An arginine on a helix sat at the heart of the site, flanked by two more arginines and bordered by loops with exposed backbone. The target was a heavy-metal-associated domain-containing protein from Acidithiobacillus, and the binder an antibody Fv. Nothing here was made or tested in a laboratory: structures and outcomes alike were computed.

Target sequence: MVHAASATSIFKVPSMSCGDKACETAIYIALHRMPGVEHIRIDDMKRTVTVTYDSKKMSAPVLLRTFQRIGYPASLVHG

Starting Fv: VH: EVQLVESGGGLVQPGGSLRLSCAASGFTFKKSSMSWVRQAPGKGPEWVANIYHHNGLTHYVDSVKGRFTISRDNAKNSLYLQMNSLRAEDTAVYYCARINAIYGTFDYWGQGTLVTVSS VL: DIQMTQSPSSLSASVGDRVTVTCRASEFIIDNLNWYQQKPGKAPKVLIYAADKLQSGVPSRFSGSGSGTDFTLTISSLQPEDFATYYCQQSLGLSWTFGQGTKLEIK

This is the structural model for those sequences.
Amino acid sequence: MVHAASATSIFKVPSMSCGDKACETAIYIALHRMPGVEHIRIDDMKRTVTVTYDSKKMSAPVLLRTFQRIGYPASLVHG
Amino acid sequence: EVQLVESGGGLVQPGGSLRLSCAASGFTFKKSSMSWVRQAPGKGPEWVANIYHHNGLTHYVDSVKGRFTISRDNAKNSLYLQMNSLRAEDTAVYYCARINAIYGTFDYWGQGTLVTVSS
Amino acid sequence: DIQMTQSPSSLSASVGDRVTVTCRASEFIIDNLNWYQQKPGKAPKVLIYAADKLQSGVPSRFSGSGSGTDFTLTISSLQPEDFATYYCQQSLGLSWTFGQGTKLEIK
């Protein structure tokens, strides 16, 4: 199902590996609670986080600021 | 019971240095990210610095960058703030705080230690 | 930096009153807004996080509402222990900024 306002951004998160799932869980919770976030895919091997969101409610710049807030600096790779 | 006890405040001349300490108890310190927050007389609080537990990343408010250093010693359950090149505008009560980075809250605070920068 | 402006700066109220305090952000912060209570000589204490979520141990007479740029803290029936200064704080990014405070005094 394609949502007309949906957007997808891919973020590189070099520091997200921490030996257990605590880092991945923290990232997931912080992003998932944000309004407009629809889907989150975390790839620990590639150290990427893919976020699908309603572009009327959320944006890549806000997502980047959220990564910084939780202590996992990120850069936008795509979208 | 979570306790955060700050120490090391006092009177210092402009250009001087001071080191603040915060002793933590009642929670797993090494798994908690920590902060210093200051409050000048008659003003609202101002975030100063964060240190994240998982990677040791630090961030500072622009007005203190290059002058203040936040650090921690997990073996001693202690948080520190080294303050150099102090200015009159750094005068404040300095609070040690535990943060919840998911929501960006300061969910536990100490009682603070007063730093006065005056000639 | 995101500026946070509180209104009013102070107000007087009686026990039992319904009290509202407002907070406006200089840019869209979604729900990244927290409320704190500070009594004289004490550190602030978090009341509300994520605009409308009540912190554990905080009485249910406290509530928060709003999103985007305009936020409200409400005390439904003021109690003697509620006379304090209230601060809002945004947490959108790294630079977490507070409002200037609203002082609530007994009438």

Numbering runs sequentially along each chain, and binder residues are labelled VH or VL; the rest are the target's. The central arginine, Arg69, lay between the two chains. CDR-H2 covered the Gly71 loop, CDR-H3 reached Ile29 and Arg33, and the VL loops faced Arg33, Pro35 and Arg65.

The first variant, VH p.Tyr103Phe with VL p.Asp31Ser, was predicted to be deleterious relative to the start. In CDR-H3, VH Phe103 still lay against Arg33, but in CDR-L1 the serine only grazed that arginine, giving up the aspartate's salt bridge and its contact with Pro35. VL Asn32 also lost its hydrogen bond to Arg69. A looser hold on the arginines was a plausible cause.

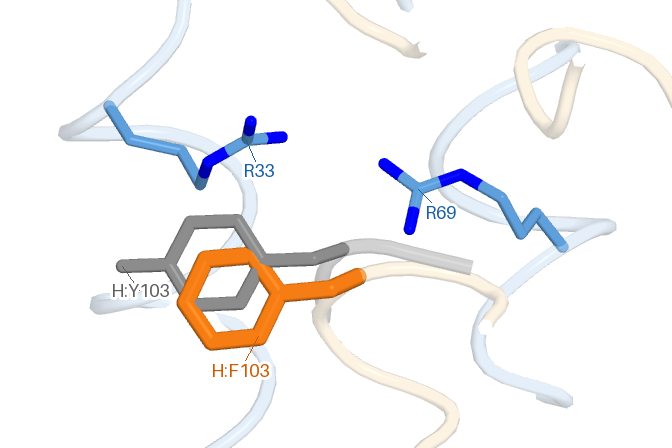
VH p.Tyr103Phe near Arg33 and Arg69, with the old side chain gray, the new one orange and target residues blue. In every panel, a dashed line is a polar contact in that particular model; the text counts only contacts that most of the models share.

VH p.Tyr52Phe with VL p.Glu27Arg came out far behind in the prediction. Without its hydroxyl, VH residue 52 in CDR-H2 kept Ile70 and Gly71 but neither bonded to the Arg69 backbone nor leaned on that residue. In CDR-L1, VL Glu27 had formed a salt bridge with Arg65, whereas the like-charged arginine found no lasting partner. Either loss could have mattered.

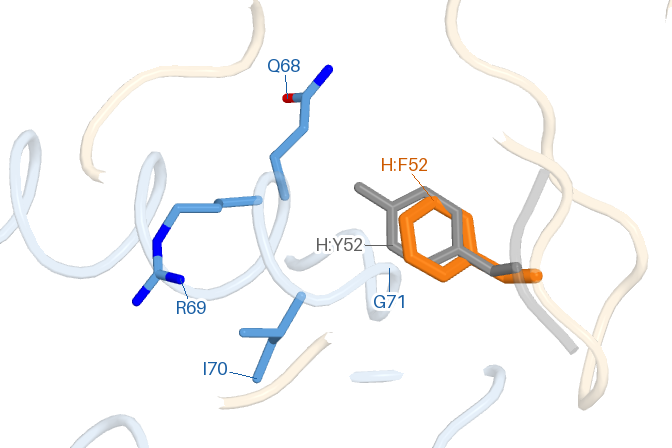
VH p.Tyr52Phe beside Gln68, Arg69, Ile70 and Gly71.

Combining VH p.Tyr52Trp and VH p.Ile102Phe was expected to hurt badly. The complex could not be modelled reliably, leaving no new contacts to read. VH Tyr52 had fitted against Arg69, Ile70 and Gly71, and VH Ile102 against Ile29 and Ala30, so the larger rings may have crowded the interface.

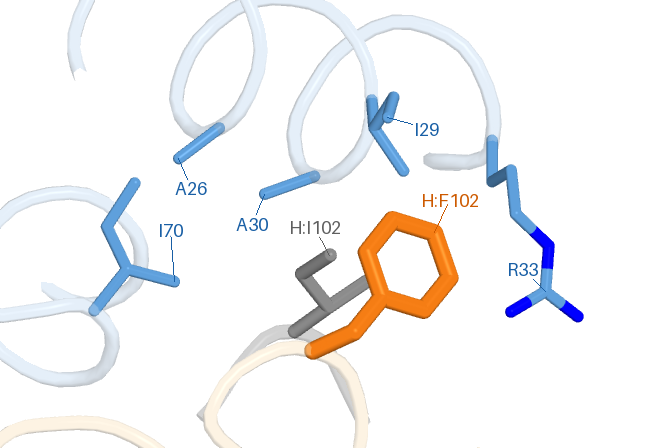
VH p.Ile102Phe among Ile29, Ala30, Arg33 and Ile70.

VL p.Asp31Asn with VL p.Trp96Ser was predicted to be beneficial, and became the running best. The amide replaced the salt bridge to Arg33 with a hydrogen bond and stayed against Pro35. In CDR-L3, the serine abandoned the tryptophan's contact with Arg69. The VH Ile102 backbone gained a bond to Arg33, while VL Asn32 lost its bond to Arg69. Arg33 apparently did not need a charged partner, though neither edit could be credited alone.

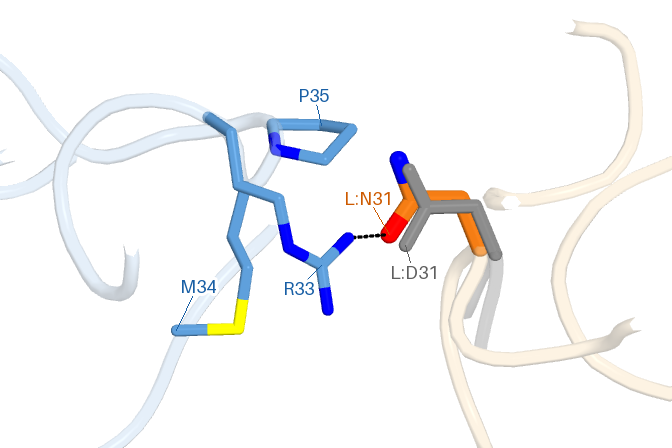
VL p.Asp31Asn next to Arg33, Met34 and Pro35.

With VH p.His54Leu and VL p.Gly93Ser, the variant fell far behind in the prediction, and no trustworthy binding mode emerged. VH His54 had bonded to the Gly71 backbone and rested against Gly71 and Tyr72; a leucine side chain cannot make that bond. VL Gly93 had only brushed Arg65 and Arg69, but its flexibility may have suited CDR-L3.

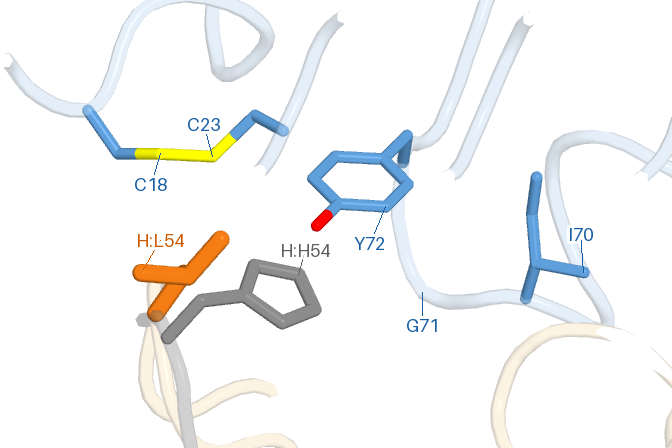
VH p.His54Leu near Cys18, Cys23, Gly71 and Tyr72.

The pairing of VH p.Leu57Phe and VL p.Leu94Ser was expected to hurt. The phenylalanine kept Pro73 but traded Gly71 for Ser15, and the serine still met Gln68, with less nonpolar surface to offer. VH His59 reached Gln68 and VL Asn32 regained Arg69, while VL Ile30 left Val62. These mixed changes gave no clear explanation.

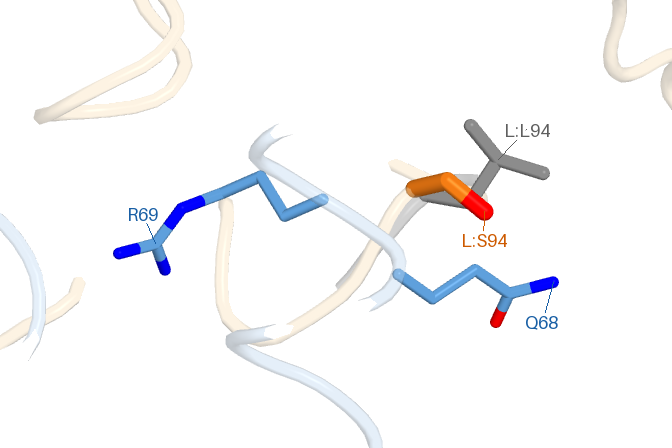
VL p.Leu94Ser beside Gln68 and Arg69.

VL p.Ile30Leu came out ahead in the prediction and was carried forward. The isoleucine had touched Pro35, Met58 and Val62; leucine let go of Val62, and neighbouring VL Asn31 gained a hydrogen bond to the Arg33 backbone. Moving the side-chain branch outward may have let CDR-L1 settle more comfortably.

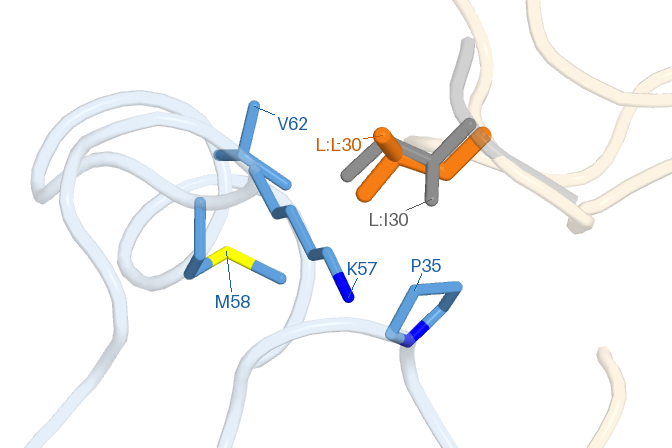
VL p.Ile30Leu among Pro35, Lys57, Met58 and Val62.

VL p.Asn31Asp with VL p.Leu92Ser was predicted to be strongly deleterious. The aspartate restored the salt bridge to Arg33, but the bond to that residue's backbone vanished, as did the VH Ile102 bond to Arg33 and the VL Leu30 contact with Met58. In CDR-L3, serine hydrogen-bonded to Arg65 where leucine had lain against it. The new polar contacts evidently did not compensate.

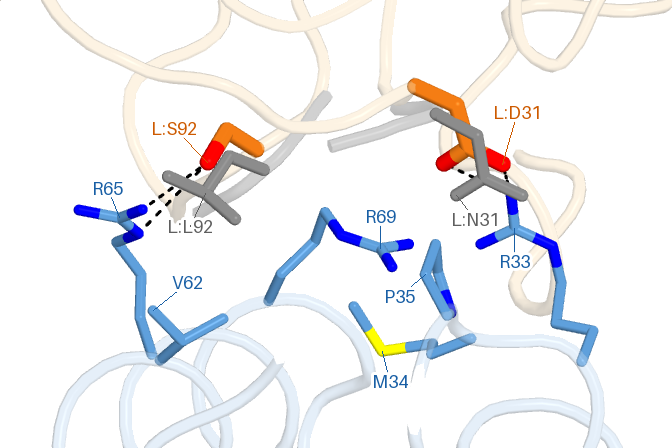
VL p.Asn31Asp and VL p.Leu92Ser with Arg33, Pro35, Arg65 and Arg69.

On its own, VL p.Leu92Ser was expected to hurt severely. This time the serine merely skimmed Arg65, Thr66 and Arg69. The VL Phe28 backbone picked up Arg65, but VL Asn31 lost its hydrogen bonds to Arg33. In this setting, the leucine seemed to help keep neighbouring CDR-L1 in position.

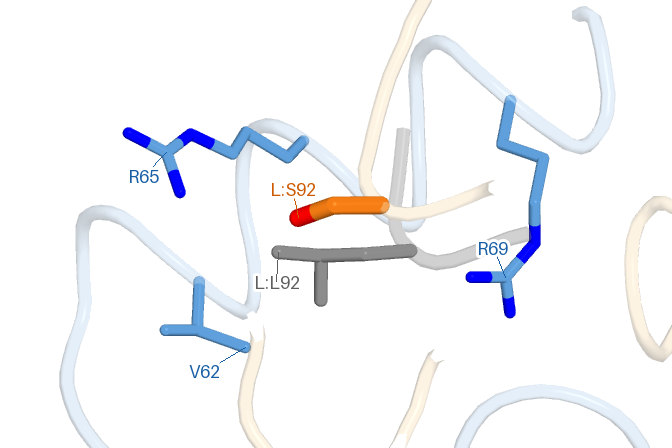
VL p.Leu92Ser near Val62, Arg65 and Arg69.

The prediction put VL p.Leu30Asn with VL p.Asn31Asp far behind the running best. No dependable complex was obtained. The edits removed the nonpolar side chain touching Pro35 and Met58 and the amide bonded to Arg33, but their separate effects could not be read.

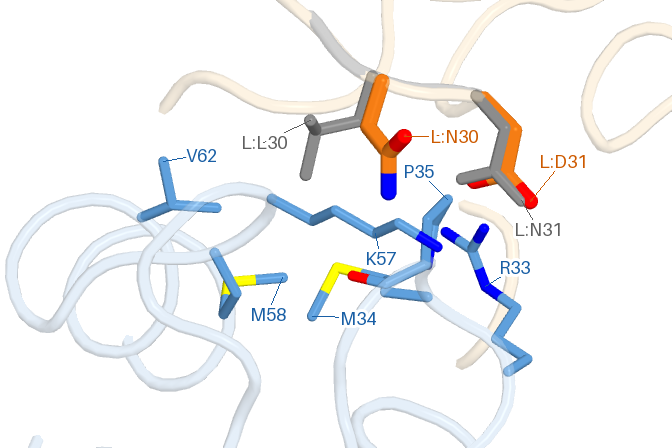
VL p.Leu30Asn and VL p.Asn31Asp, laid onto the earlier design's pose, near Arg33, Pro35 and Met58.

VL p.Leu92Ser with VL p.Leu94Phe was predicted to be deleterious. The serine bonded to Arg65 and, through its backbone, to Arg69, while phenylalanine took over the contact with Gln68. VL Phe28 gained Val62 and Arg65, and VL Leu30 reached Val62. However, VL Asn31 again lost its bonds to Arg33, and the VH Ala101 backbone released Arg69, which may have outweighed the gains.

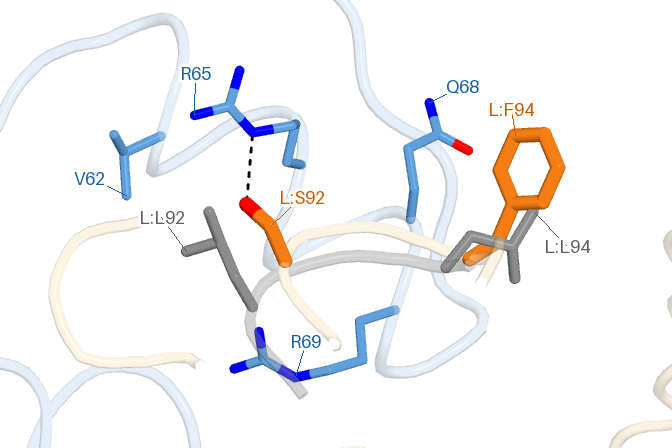
VL p.Leu92Ser and VL p.Leu94Phe beside Arg65, Gln68 and Arg69.

Together, VH p.Ala101Val and VL p.Leu30Phe were predicted to be neutral, and were not kept. Valine preserved the alanine's backbone bond to Arg69 and its contact with Ile70. Phenylalanine added Val62 to Pro35 and Met58. Both positions seemed to have room for more bulk, without evident reward.

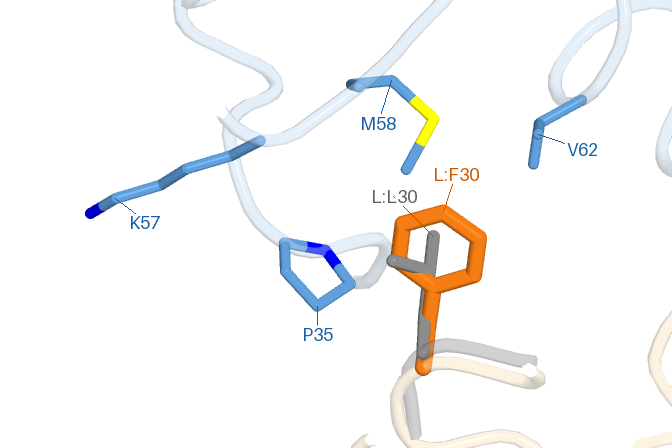
VL p.Leu30Phe among Pro35, Lys57, Met58 and Val62.

VL p.Leu30Asn alone came out level in the prediction, leaving the running best unchanged. The amide exchanged nonpolar contact with Pro35 and Met58 for hydrogen bonds to the backbones of Pro35 and Lys57. VL Phe28 gained Val62, VH Ile102 gained Ala30 and VL Asn32 bonded to Arg69, while VL Asn31 lost the Arg33 backbone. This patch apparently accepted either kind of chemistry.

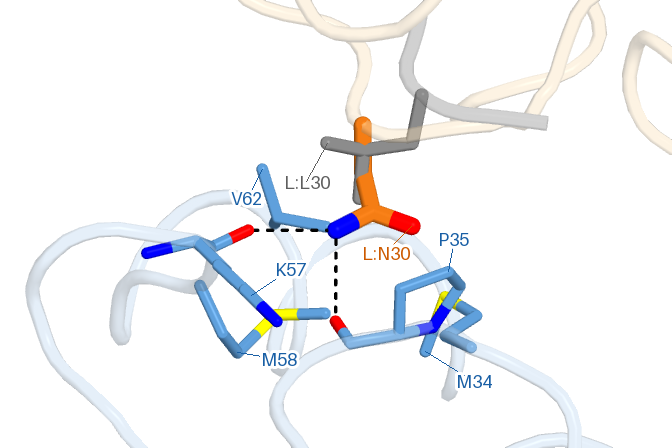
VL p.Leu30Asn near Met34, Pro35, Lys57 and Met58.

VH p.Tyr52Trp with VH p.Tyr103Phe was expected to hurt greatly. Tryptophan still bonded to the Arg69 backbone and touched Ile70 and Gly71, but no longer nestled against Arg69; phenylalanine stayed on Arg33. VL Asn32 and the VL Leu92 backbone gained bonds to Arg69, and VL Asn31 lost the Arg33 backbone. Neither VH Tyr52 replacement had preserved the close fit to Arg69, a possible common cause.

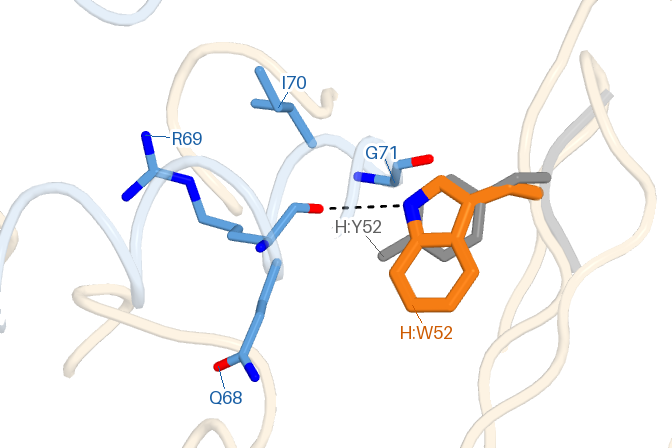
VH p.Tyr52Trp beside Gln68, Arg69, Ile70 and Gly71.

VL p.Leu92Tyr was predicted to be highly deleterious. The ring lay against Arg65 as leucine had, and VH Asn55 gained a bond to Ser15. Yet VH Tyr52 lost its packing against Arg69, VL Leu30 left Met58, and VL Asn31 lost the Arg33 backbone. Such scattered changes suggested that the extra bulk had shifted the whole Fv.

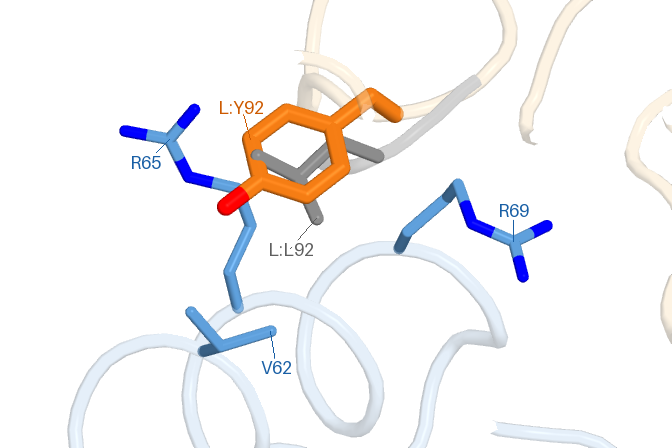
VL p.Leu92Tyr near Val62, Arg65 and Arg69.

VL p.Leu30Asn with VL p.Leu92Ser came out ahead in the prediction and became the running best, although alone the first had been neutral and the second very harmful. The asparagine bonded to the Pro35 and Lys57 backbones while retaining Met58, and the serine bonded to Arg65. VL Phe28 gained Lys57 and Met58, and framework VL Ile2 reached Arg65. VL Asn31 lost the Arg33 backbone but kept its side-chain bond. Perhaps the asparagine anchored CDR-L1 so that the smaller serine allowed a closer approach.

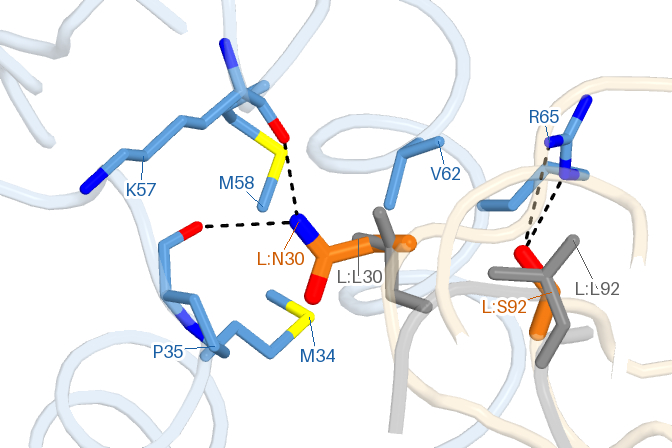
VL p.Leu30Asn and VL p.Leu92Ser with Pro35, Lys57, Met58 and Arg65.

That variant was the best overall, far ahead of the start in the prediction and with a confidently modelled interface. It carried VL p.Ile30Asn, p.Asp31Asn, p.Leu92Ser and p.Trp96Ser, with VH unchanged.

Final Fv: VH: EVQLVESGGGLVQPGGSLRLSCAASGFTFKKSSMSWVRQAPGKGPEWVANIYHHNGLTHYVDSVKGRFTISRDNAKNSLYLQMNSLRAEDTAVYYCARINAIYGTFDYWGQGTLVTVSS VL: DIQMTQSPSSLSASVGDRVTVTCRASEFINNNLNWYQQKPGKAPKVLIYAADKLQSGVPSRFSGSGSGTDFTLTISSLQPEDFATYYCQQSSGLSSTFGQGTKLEIK

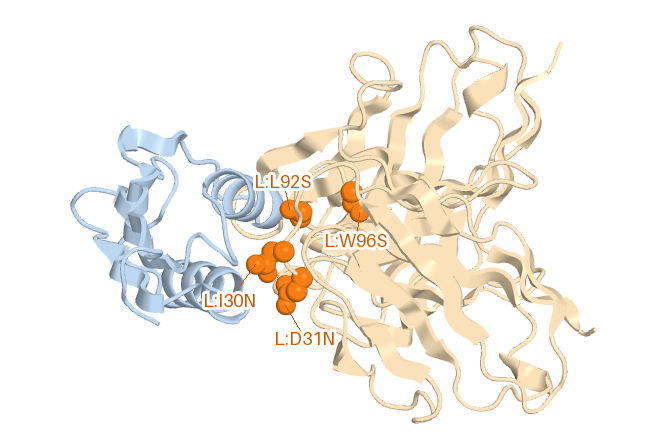
The final complex, with the target pale blue, the binder pale orange and side chains that differ from the start as orange spheres.

The predictions favored holding Arg69 through the backbones of VH Ala101, VH Ile102 and VL Ser91, with VH Tyr52 alongside. The Gly71 loop suited hydrogen-bonding side chains at VH His54 and Asn55, with VH Leu57 against Pro73. Arg33 was best served by neutral amides at VL Asn31 and Asn32 and the ring of VH Tyr103. Arg65 paired with acidic VL Glu27, Gln68 with VL Leu94, and the surface from Lys57 to Val62 with aromatic VL Phe28.

VL positions 30 and 92 were best chosen together: serine at 92 was favored with asparagine at 30, but disfavored with leucine there. The predictions also argued against tyrosine at VL 92 and, less firmly because these were only tried in pairs, against replacing VH Tyr52 or His54, enlarging VH Ile102, reversing the charge at VL 27 or restoring aspartate at VL 31. Despite the site's arginines, they favored well-placed neutral hydrogen bonds over added negative charge.